Interviewer: The target is an ArsR family transcriptional regulator from Pseudomonadota, possibly just one domain of it: MARNAPQIVALLKALSHEGRLAILCHLAEAERSVTELERLLGLRQAAVSQQLARLRADGLVQARRDGKAIHYSLVEGPARRLIAELYRTCCAVT

The starting design is an antibody Fv: VH: QVQLQESGPGLVKPSQTLSLTCTVSAYSRTLIGQWNWIRQHPGKGLEWIGYIASAGSTKYNPSLKSRVTISRDTSKNQFSLKLSSVTAADTAVYYCARALSLDTFDSWGQGTTLTVSS VL: DIQMTQSPSSLSASVGDRVTITCRASQNIYDSLAWYQQKPGKVPKPLIYSADILQSGVPSRFSGSGSGTDFTLTISSLQPEDVATYFCHQFVRNRSTFGAGTKLELK

Folding the sequences together gives this model.
């Protein structure tokens, strides 16, 4: 428990915001570019980028460059496992 | 509870394009999750080909990427594999499979055998 | 790009034996590892996800352990119905690779 507490606390704080929740759910399904997240969320690049910067600073998401595009994915570890369970239970329902 | 069924030609000549379709029997009109193609060569292990996810996000095995296209038709609850320029090395059982959240392939089709022969 | 080295490639064991199968990843995959059972003529069936969590309906004689690069599947007391090929599978960054498999047979 103690080893994972900072990441779990960061996850709980992130989940208090609808935009960050939505981003985490979409990343639970697949790695995505910023452009894909804009389209999925119906938000402008600046709004998506602001939330991604917050999530990255909290250690919940990571960036990878693929040519000129930047792709985001969940950081591996206990928080990713909890997000996956949340996705299966809450985000993936009709 | 999701059921998957592959369909395709069974036999394809070298240099042609393989085309397979996976039909999903699902509760929802929306295909949620990662929808994967995986193959297994005779008497050997499994090789991941790629997936398609919501909003059309795709990812392909780098060793096959130049020849692979995965697409979906959400109105028919189907997703498809096209593999171009096939050779005898592409002979395998092809499976479609679902992953909900990056953890496991929790649902598999029965598999369809594809043979590449002249 | 992440290679999974599975060992042994085959083994024979008697009913009641403890069986251990290993997988080694070429780089850190954390706990992003699953184990599958494939019986002859059948499709793969998930056994374990997140390295050590049993899939629903899997007998408790199956267990997984490990993190980082070294992982183990254990069958505490082999049963006849456990004859199968076992595969490990990693999915770090949405890129799946499989081990070559371990064929388990009865003596």
């Amino acid at each position: 428990m103690a080893r994972n507490a900072p990441q779990i606390v960061a996850l709980l704080k992130a989940l208090s915001h609808e935009g960050r929740l939505a981003i985490l759910c979409h990343l639970a399904e697949a790695e995505r570019s910023v452009t894909e997240l804009e389209r999925l969320l119906g938000l402008r690049q600046a709004a998506v980028s602001q939330q991604l910067a917050r999530l990255r600073a909290d250690g919940l998401v990571q960036a990878r460059r693929d040519g000129k595009a930047i792709h985001y994915s969940l950081v591996e570890g206990p928080a990713r496992r909890l997000i996956a369970e949340l996705y299966r239970t809450c985000c993936a329902v009709t | 509870q999701v059921q998957l069924q592959e369909s395709g030609p069974g036999l394809v000549k070298p240099s042609q394009t393989l085309s397979l379709t996976c039909t999903v029997s699902a509760y929802s009109r929306t295909l949620i999750g990662q929808w994967n193609w995986i193959r297994q060569h005779p008497g050997k292990g499994l090789e991941w080909i790629g997936y398609i996810a919501s909003a059309g996000s795709t990812k392909y095995n780098p060793s096959l990427k130049s020849r692979v296209t995965i697409s979906r038709d959400t109105s028919k609850n189907q997703f498809s594999l096209k593999l171009s320029s096939v050779t005898a090395a592409d002979t395998a059982v092809y499976y479609c499979a679902r992953a909900l959240s990056l953890d496991t392939f929790d649902s598999w089709g029965q598999g369809t055998t594809l043979t590449v022969s002249s | 790009d992440i290679q999974m080295t599975q060992s042994p490639s085959s083994l024979s064991a008697s009913v009641g034996d403890r069986v251990t199968i290993t997988c080694r990843a070429s780089q850190n995959i954390y706990d992003s590892l699953a184990w599958y059972q494939q019986k002859p003529g059948k499709v793969p069936k998930p056994l374990i996800y997140s390295a050590d969590i049993l899939q629903s309906g899997v007998p408790s004689r199956f267990s997984g352990s490990g993190s980082g690069t070294d992982f183990t599947l254990t069958i505490s007391s082999l049963q006849p119905e456990d004859v199968a090929t076992y595969f490990c599978h990693q999915f770090v960054r949405n890129r799946s690779t499989f081990g070559a498999g371990t064929k388990l047979e009865l003596k």

How does it sit?

Designer: Every structure and effect here is a computer prediction, with no lab measurement behind it. Numbering runs sequentially along each chain; I label antibody residues heavy or light, and the rest are the target's. Heavy CDR-H2 lies along Glu29 to Arg32 and the helix bearing Glu36, Arg39 and Leu40. CDR-H3 meets Ala28 and the helix running through Arg80 and Arg88, while the light chain reaches Ala30, Glu31, Glu76 and Arg81.

Interviewer: The first candidate is light p.Ser50Ala, in CDR-L2, where the serine grazes Arg81. What is the effect on binding?

Designer: Negative, as predicted. The complex can no longer be placed reliably. The hydroxyl may suit this charged patch, though so faint a contact explains little.

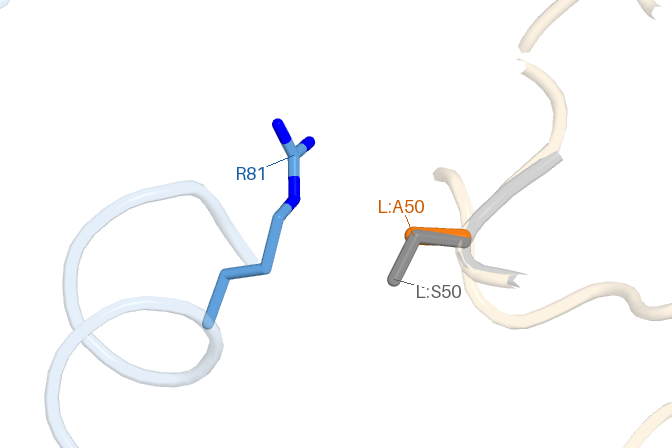
Light p.Ser50Ala beside Arg81, with the old side chain gray, the new one orange and target residues blue. Only one of the repeated predictions is pictured each time, with dashes for its possible hydrogen bonds; the text counts only contacts that most of the models share.

Interviewer: Heavy Ser101, in CDR-H3, rests against Tyr87 and hydrogen-bonds to Arg88. Which way does p.Ser101Gly shift affinity?

Designer: Sharply upward, in the prediction. Glycine only brushes Ala28, Arg80, Ala84 and Tyr87, so the gain may come from extra room or backbone freedom that lets the loop settle against the helix. This becomes the template.

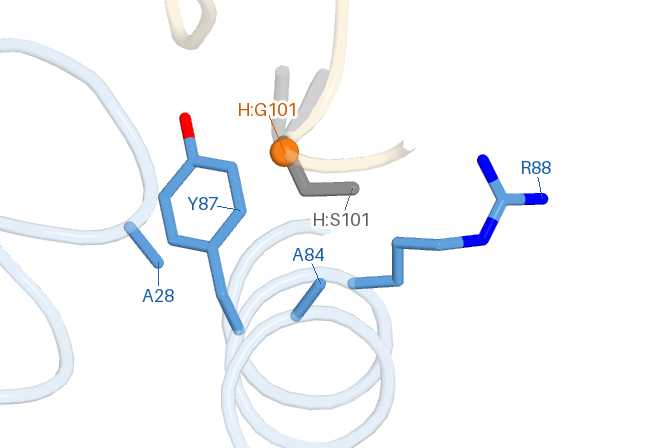
Heavy p.Ser101Gly with target Ala28, Ala84, Tyr87 and Arg88.

Interviewer: Light Asp52, in CDR-L2, skims Arg81. How do you rate p.Asp52Asn?

Designer: Neutral, most likely. Asparagine makes no consistent contact, and the charge apparently contributes little in this template, which stays.

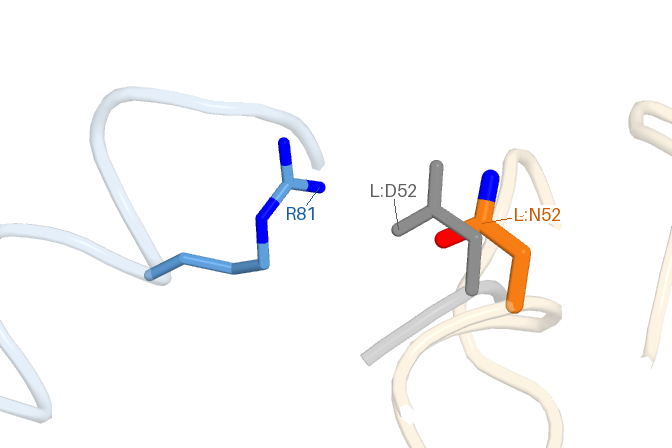
Light p.Asp52Asn near target Arg81.

Interviewer: Heavy Ser28, in CDR-H1, just reaches Thr94. Does p.Ser28Tyr weaken or strengthen binding?

Designer: It is predicted to weaken it. The ring finds no lasting partner on the target, and the contacts don't explain the loss.

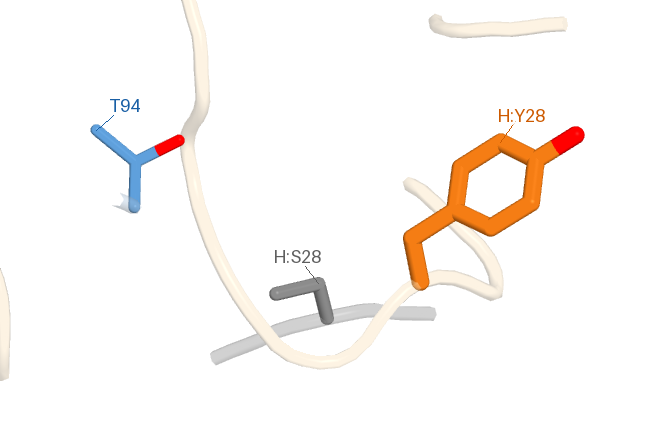
Heavy p.Ser28Tyr near target Thr94.

Interviewer: Heavy Asp103, in CDR-H3, forms a salt bridge with Arg80. How would p.Asp103Ser change the interaction?

Designer: It likely wouldn't. Serine keeps only a glancing contact with Arg80, suggesting the bridge is dispensable here. The template is unchanged.

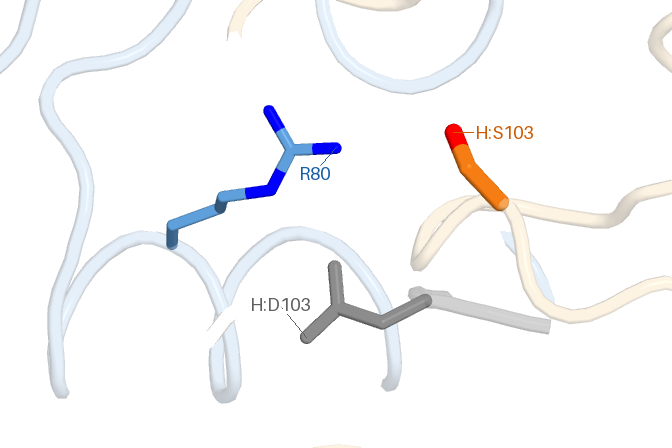
Heavy p.Asp103Ser near target Arg80, with the old binder laid onto the new pose.

Interviewer: Heavy Ile32, in CDR-H1, leans on Cys91. What do you expect from p.Ile32Gly?

Designer: Probably nothing, so it isn't kept. Glycine makes a backbone-to-backbone hydrogen bond with Ala92. Heavy Ala55 gains a backbone bond to Glu29, while heavy Ser54 loses bonds to Glu29 and Arg32, and these changes may cancel.

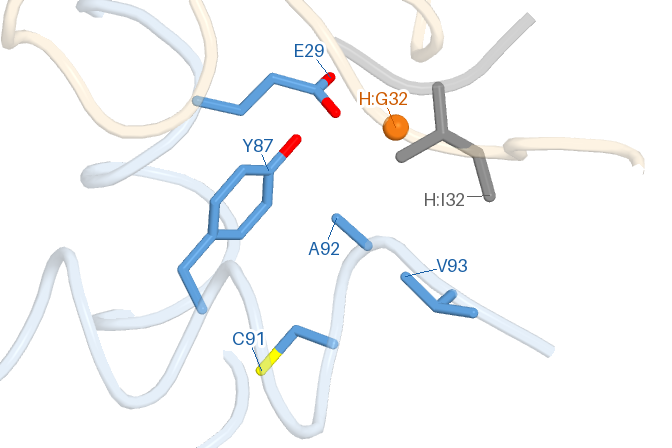
Heavy p.Ile32Gly with target Glu29, Tyr87, Cys91, Ala92 and Val93.

Interviewer: Light Arg93, in CDR-L3, lies against Gln62, and its backbone bonds to Glu76. What is the effect of p.Arg93His?

Designer: The prediction is neutral, and the template stands. Histidine only grazes both residues. CDR-H3 rearranges its contacts, including a gained salt bridge from heavy Asp103 to Arg88, which may compensate.

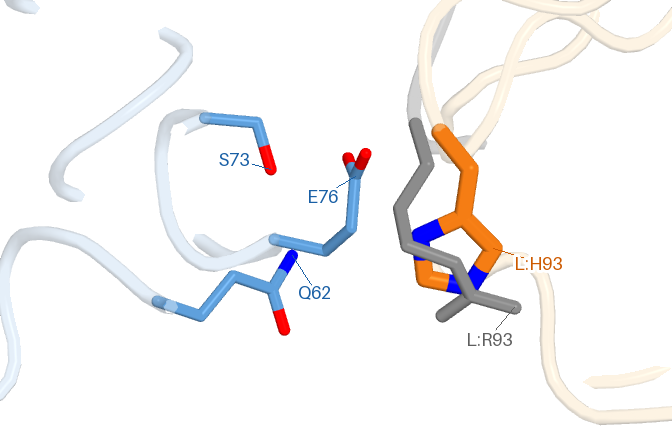
Light p.Arg93His with target Gln62, Ser73 and Glu76.

Interviewer: The backbone of heavy Gly33, in CDR-H1, hydrogen-bonds to Glu29 and Tyr87. Where does p.Gly33Arg send affinity?

Designer: Steeply downward, by prediction. Those bonds give way to faint contacts with Glu29, Tyr87 and Cys91 to Val93. A long side chain probably disturbs the backbone's close approach, even with a glutamate nearby to attract it.

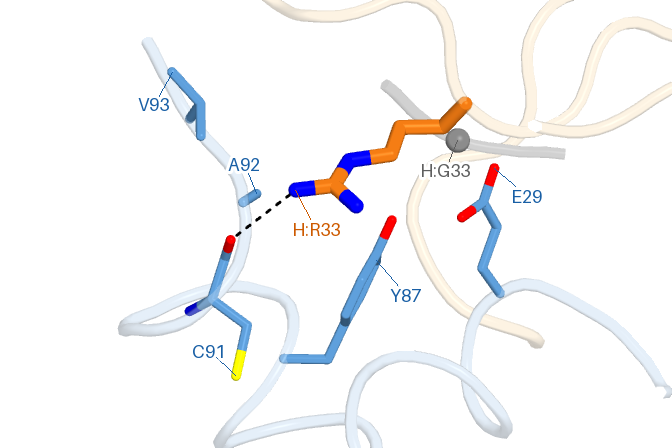
Heavy p.Gly33Arg with target Glu29, Tyr87 and Cys91 to Val93.

Interviewer: Heavy Leu102, in CDR-H3, sits against Arg88. What is your rating for p.Leu102Pro?

Designer: Beneficial, most likely, and it joins the template. Proline only skims Ala28 and Arg80, but Arg88 gains a backbone bond from heavy Leu100 and a salt bridge from heavy Asp103. Light Asp52 also pairs with Arg81, though heavy Gly33 loses its bond to Tyr87. Proline restricts the backbone and may hold the loop in a favorable shape.

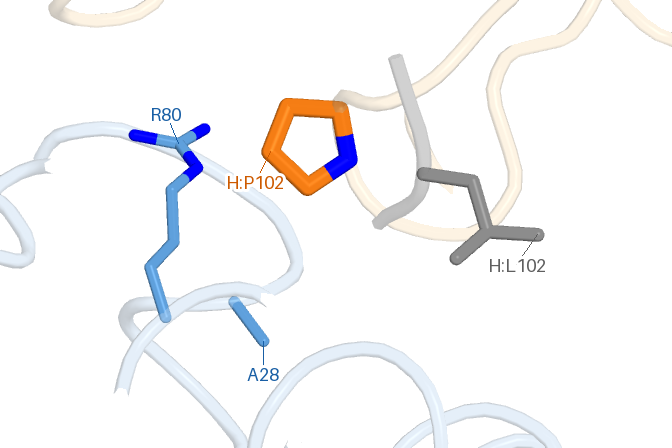
Heavy p.Leu102Pro with target Ala28 and Arg80, the old binder laid onto the new pose.

Interviewer: Heavy Ala55, in CDR-H2, nestles against Leu40 and bonds to Arg39 through its backbone. Is binding stronger or weaker with p.Ala55Ile?

Designer: Much weaker, as modelled, with no dependable pose. Leu40 is hydrophobic, but there is probably too little room beside it for a branched side chain.

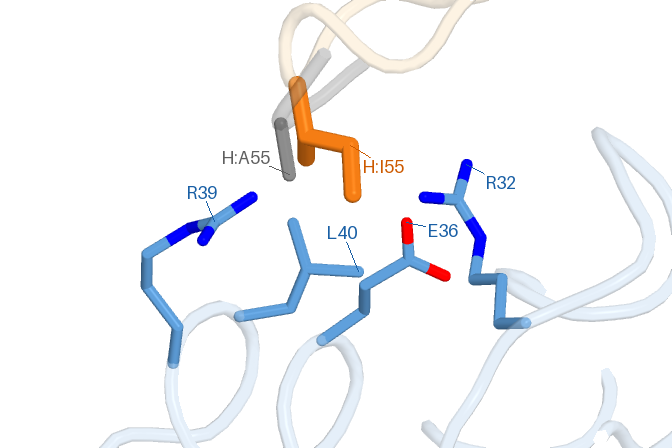
Heavy p.Ala55Ile with target Arg32, Glu36, Arg39 and Leu40.

Interviewer: Its neighbor, heavy Ser54, bonds to Glu29 and Arg32 through both backbone and hydroxyl. How would p.Ser54Asn affect the interaction?

Designer: I'd expect it to weaken it. Only the backbone bond to Arg32 survives, and heavy Ala53 loses contact with Glu29. The longer amide apparently can't reproduce the hydroxyl's geometry.

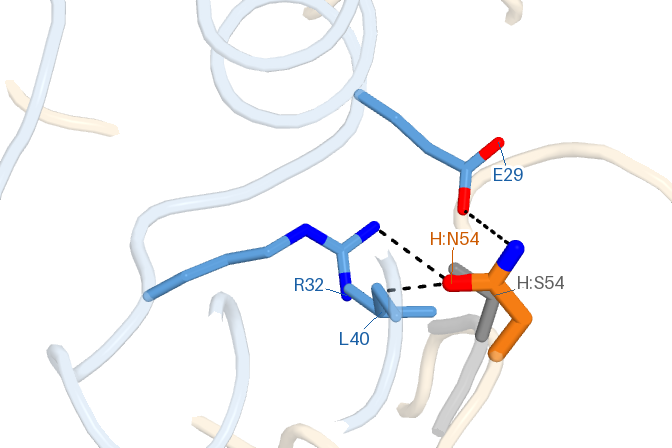
Heavy p.Ser54Asn with target Glu29, Arg32 and Leu40.

Interviewer: Light Asn94, in CDR-L3, lies against Ala30 and Glu31 and bonds to the Glu31 backbone. What might p.Asn94Ser do to binding?

Designer: Probably weaken it. Serine keeps the bond but loses the packing, and heavy Tyr51 drops its own bond to the Glu31 backbone. Serine seems too small to fill the space.

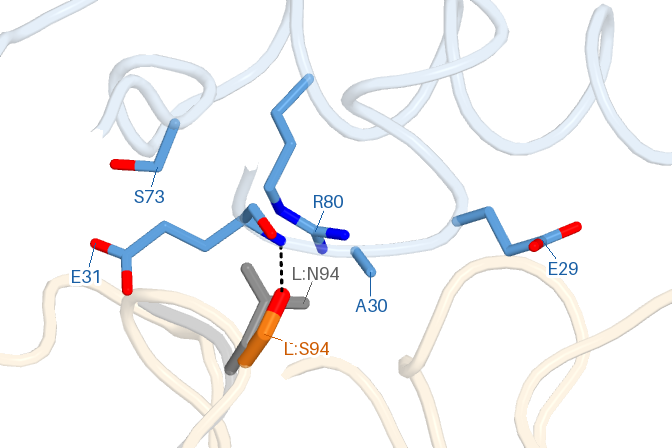
Light p.Asn94Ser with target Glu29 to Glu31, Ser73 and Arg80.

Interviewer: Heavy Gln34, in CDR-H1, hydrogen-bonds to the Glu29 backbone. What effect does p.Gln34Glu have?

Designer: A strongly negative one is predicted, and the pose becomes uncertain. Glutamine's amide can donate a hydrogen bond to a backbone carbonyl. Charged glutamate can't, and it may also be repelled by Glu29.

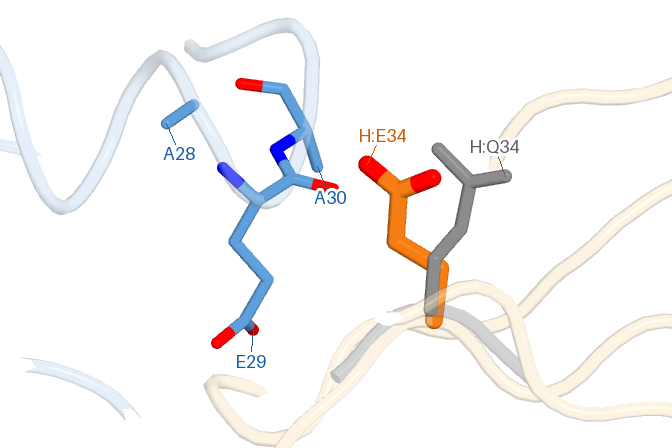
Heavy p.Gln34Glu with target Ala28 to Ala30, the variant laid onto the earlier design's pose.

Interviewer: Back to light Asn94, against Ala30 and Glu31. In which direction does p.Asn94His move affinity?

Designer: Upward, most likely, and this becomes the template. Histidine keeps the packing and bonds to the backbone of Leu27 instead of Glu31. Heavy Pro102 gains contact with Ala84 and a backbone bond to Arg80, while heavy Gly33 loses its bond to Glu29. The ring seems to combine useful bulk with a well-placed polar group.

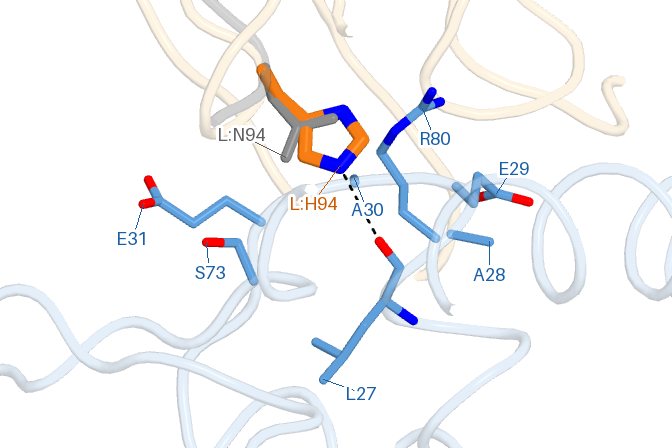
Light p.Asn94His with target Leu27 to Glu31, Ser73 and Arg80.

Interviewer: Heavy Gly33 now just brushes Glu29 and Tyr87. How does p.Gly33Lys rate?

Designer: Very harmful, most likely. Lysine makes a backbone bond to Glu29, but heavy Ile32 shifts from Ala92 and Thr94 toward Glu29 and Tyr87. As with arginine, the loop seems not to accommodate it, though we can't separate length from positive charge.

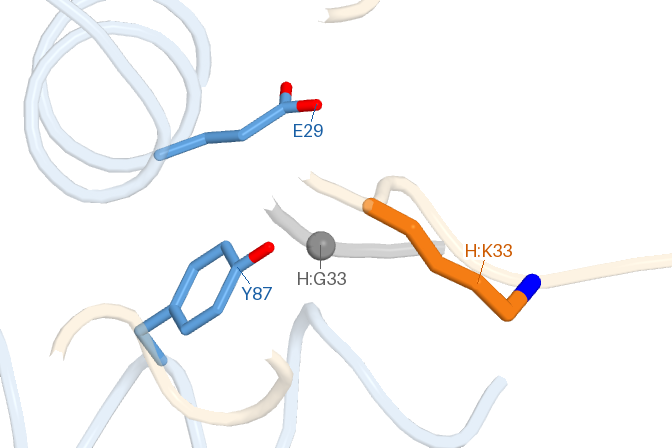
Heavy p.Gly33Lys with target Glu29 and Tyr87.

Interviewer: Light His94 bonds to the Leu27 backbone and rests on Ala30 and Glu31. Does p.His94Leu strengthen or weaken binding?

Designer: It weakens it in the prediction. Leucine keeps the packing but can't make the hydrogen bond, and heavy Pro102 and light Ser32 lose their bonds to Arg80. Together with serine, this suggests the position needs both bulk and polarity.

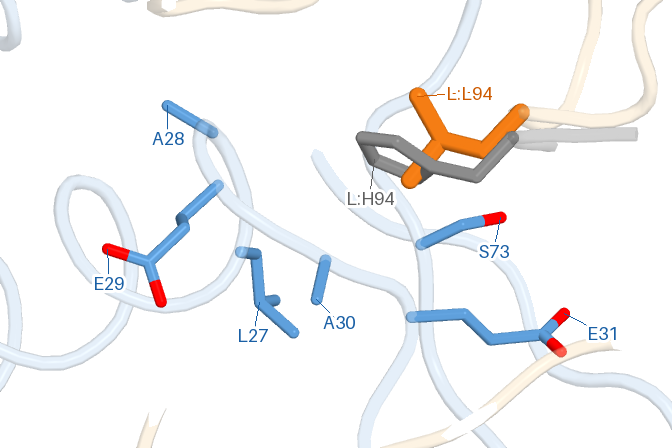
Light p.His94Leu with target Leu27 to Glu31 and Ser73.

Interviewer: Heavy Lys59, in CDR-H2, lies against Glu31 in a salt bridge, close to the similarly charged Arg64. How would p.Lys59Gly alter the interaction?

Designer: It likely wouldn't, and lysine stays. Glycine has no stable target contact, so losing the attraction may be offset by relieving the repulsion.

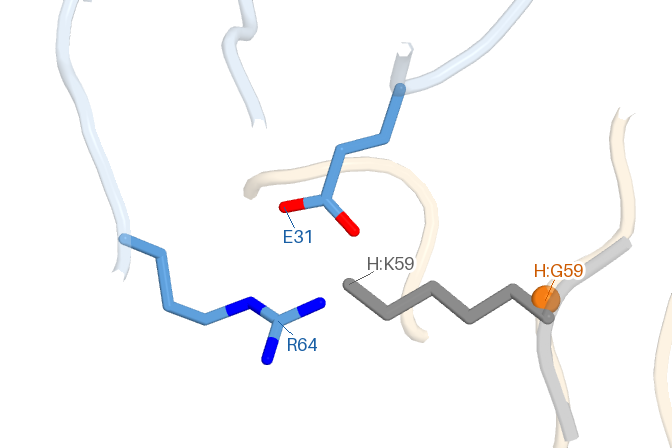
Heavy p.Lys59Gly with target Glu31 and Arg64.

Interviewer: Heavy Asp103 now pairs with Arg88 and sits near the negative Glu85. What would you expect of p.Asp103Trp?

Designer: Probably much weaker binding. Tryptophan lies against Ala28, Glu29 and Tyr87, while heavy Tyr51 and heavy Lys59 lose contacts with Glu31. Serine was tolerated in an earlier template, so bulk disturbing the fit is a likelier cause than lost charge.

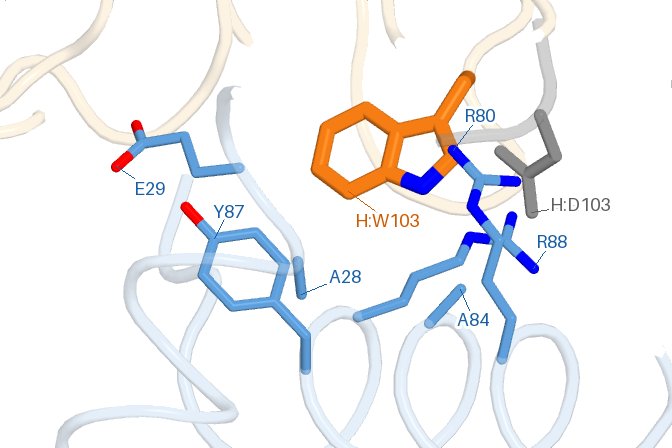
Heavy p.Asp103Trp with target Ala28, Glu29, Arg80, Ala84, Tyr87 and Arg88.

Interviewer: Which design comes out best overall?

Designer: The one carrying heavy p.Ser101Gly, heavy p.Leu102Pro and light p.Asn94His. Its interface is modelled with confidence, and it is predicted to bind far better than the start.

Its sequence is: VH: QVQLQESGPGLVKPSQTLSLTCTVSAYSRTLIGQWNWIRQHPGKGLEWIGYIASAGSTKYNPSLKSRVTISRDTSKNQFSLKLSSVTAADTAVYYCARALGPDTFDSWGQGTTLTVSS VL: DIQMTQSPSSLSASVGDRVTITCRASQNIYDSLAWYQQKPGKVPKPLIYSADILQSGVPSRFSGSGSGTDFTLTISSLQPEDVATYFCHQFVRHRSTFGAGTKLELK

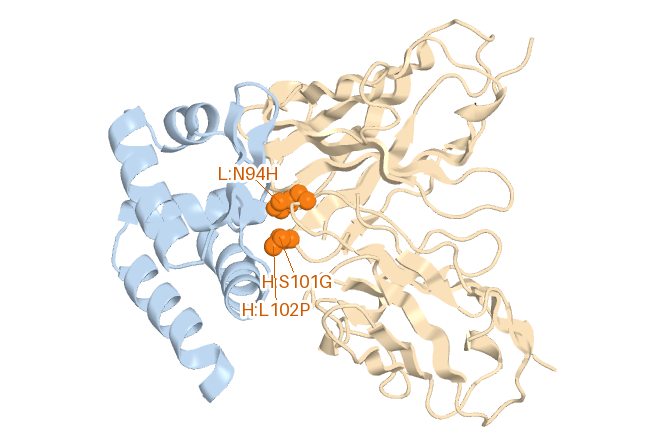
The final complex, with the target pale blue, the binder pale orange and side chains that differ from the start as orange spheres.

Interviewer: What does this target want from a binder?

Designer: The predictions favor a close polar fit along Leu27 to Arg32. That means a hydrogen-bonding amide at heavy 34, a small hydroxyl at heavy 54, and histidine at light 94 for both packing and a bond to the target backbone. Beside Leu40, they favor a small alanine at heavy 55.

Against the helix from Arg80 to Arg88, they favor glycine and proline at heavy 101 and 102, with serine kept at light 50. The charges at heavy 59, heavy 103, light 52 and light 93 each look dispensable in the templates where they were removed.

They disfavor long basic residues in place of heavy Gly33, an acid at heavy 34, and added bulk at heavy 28, 54, 55 or 103.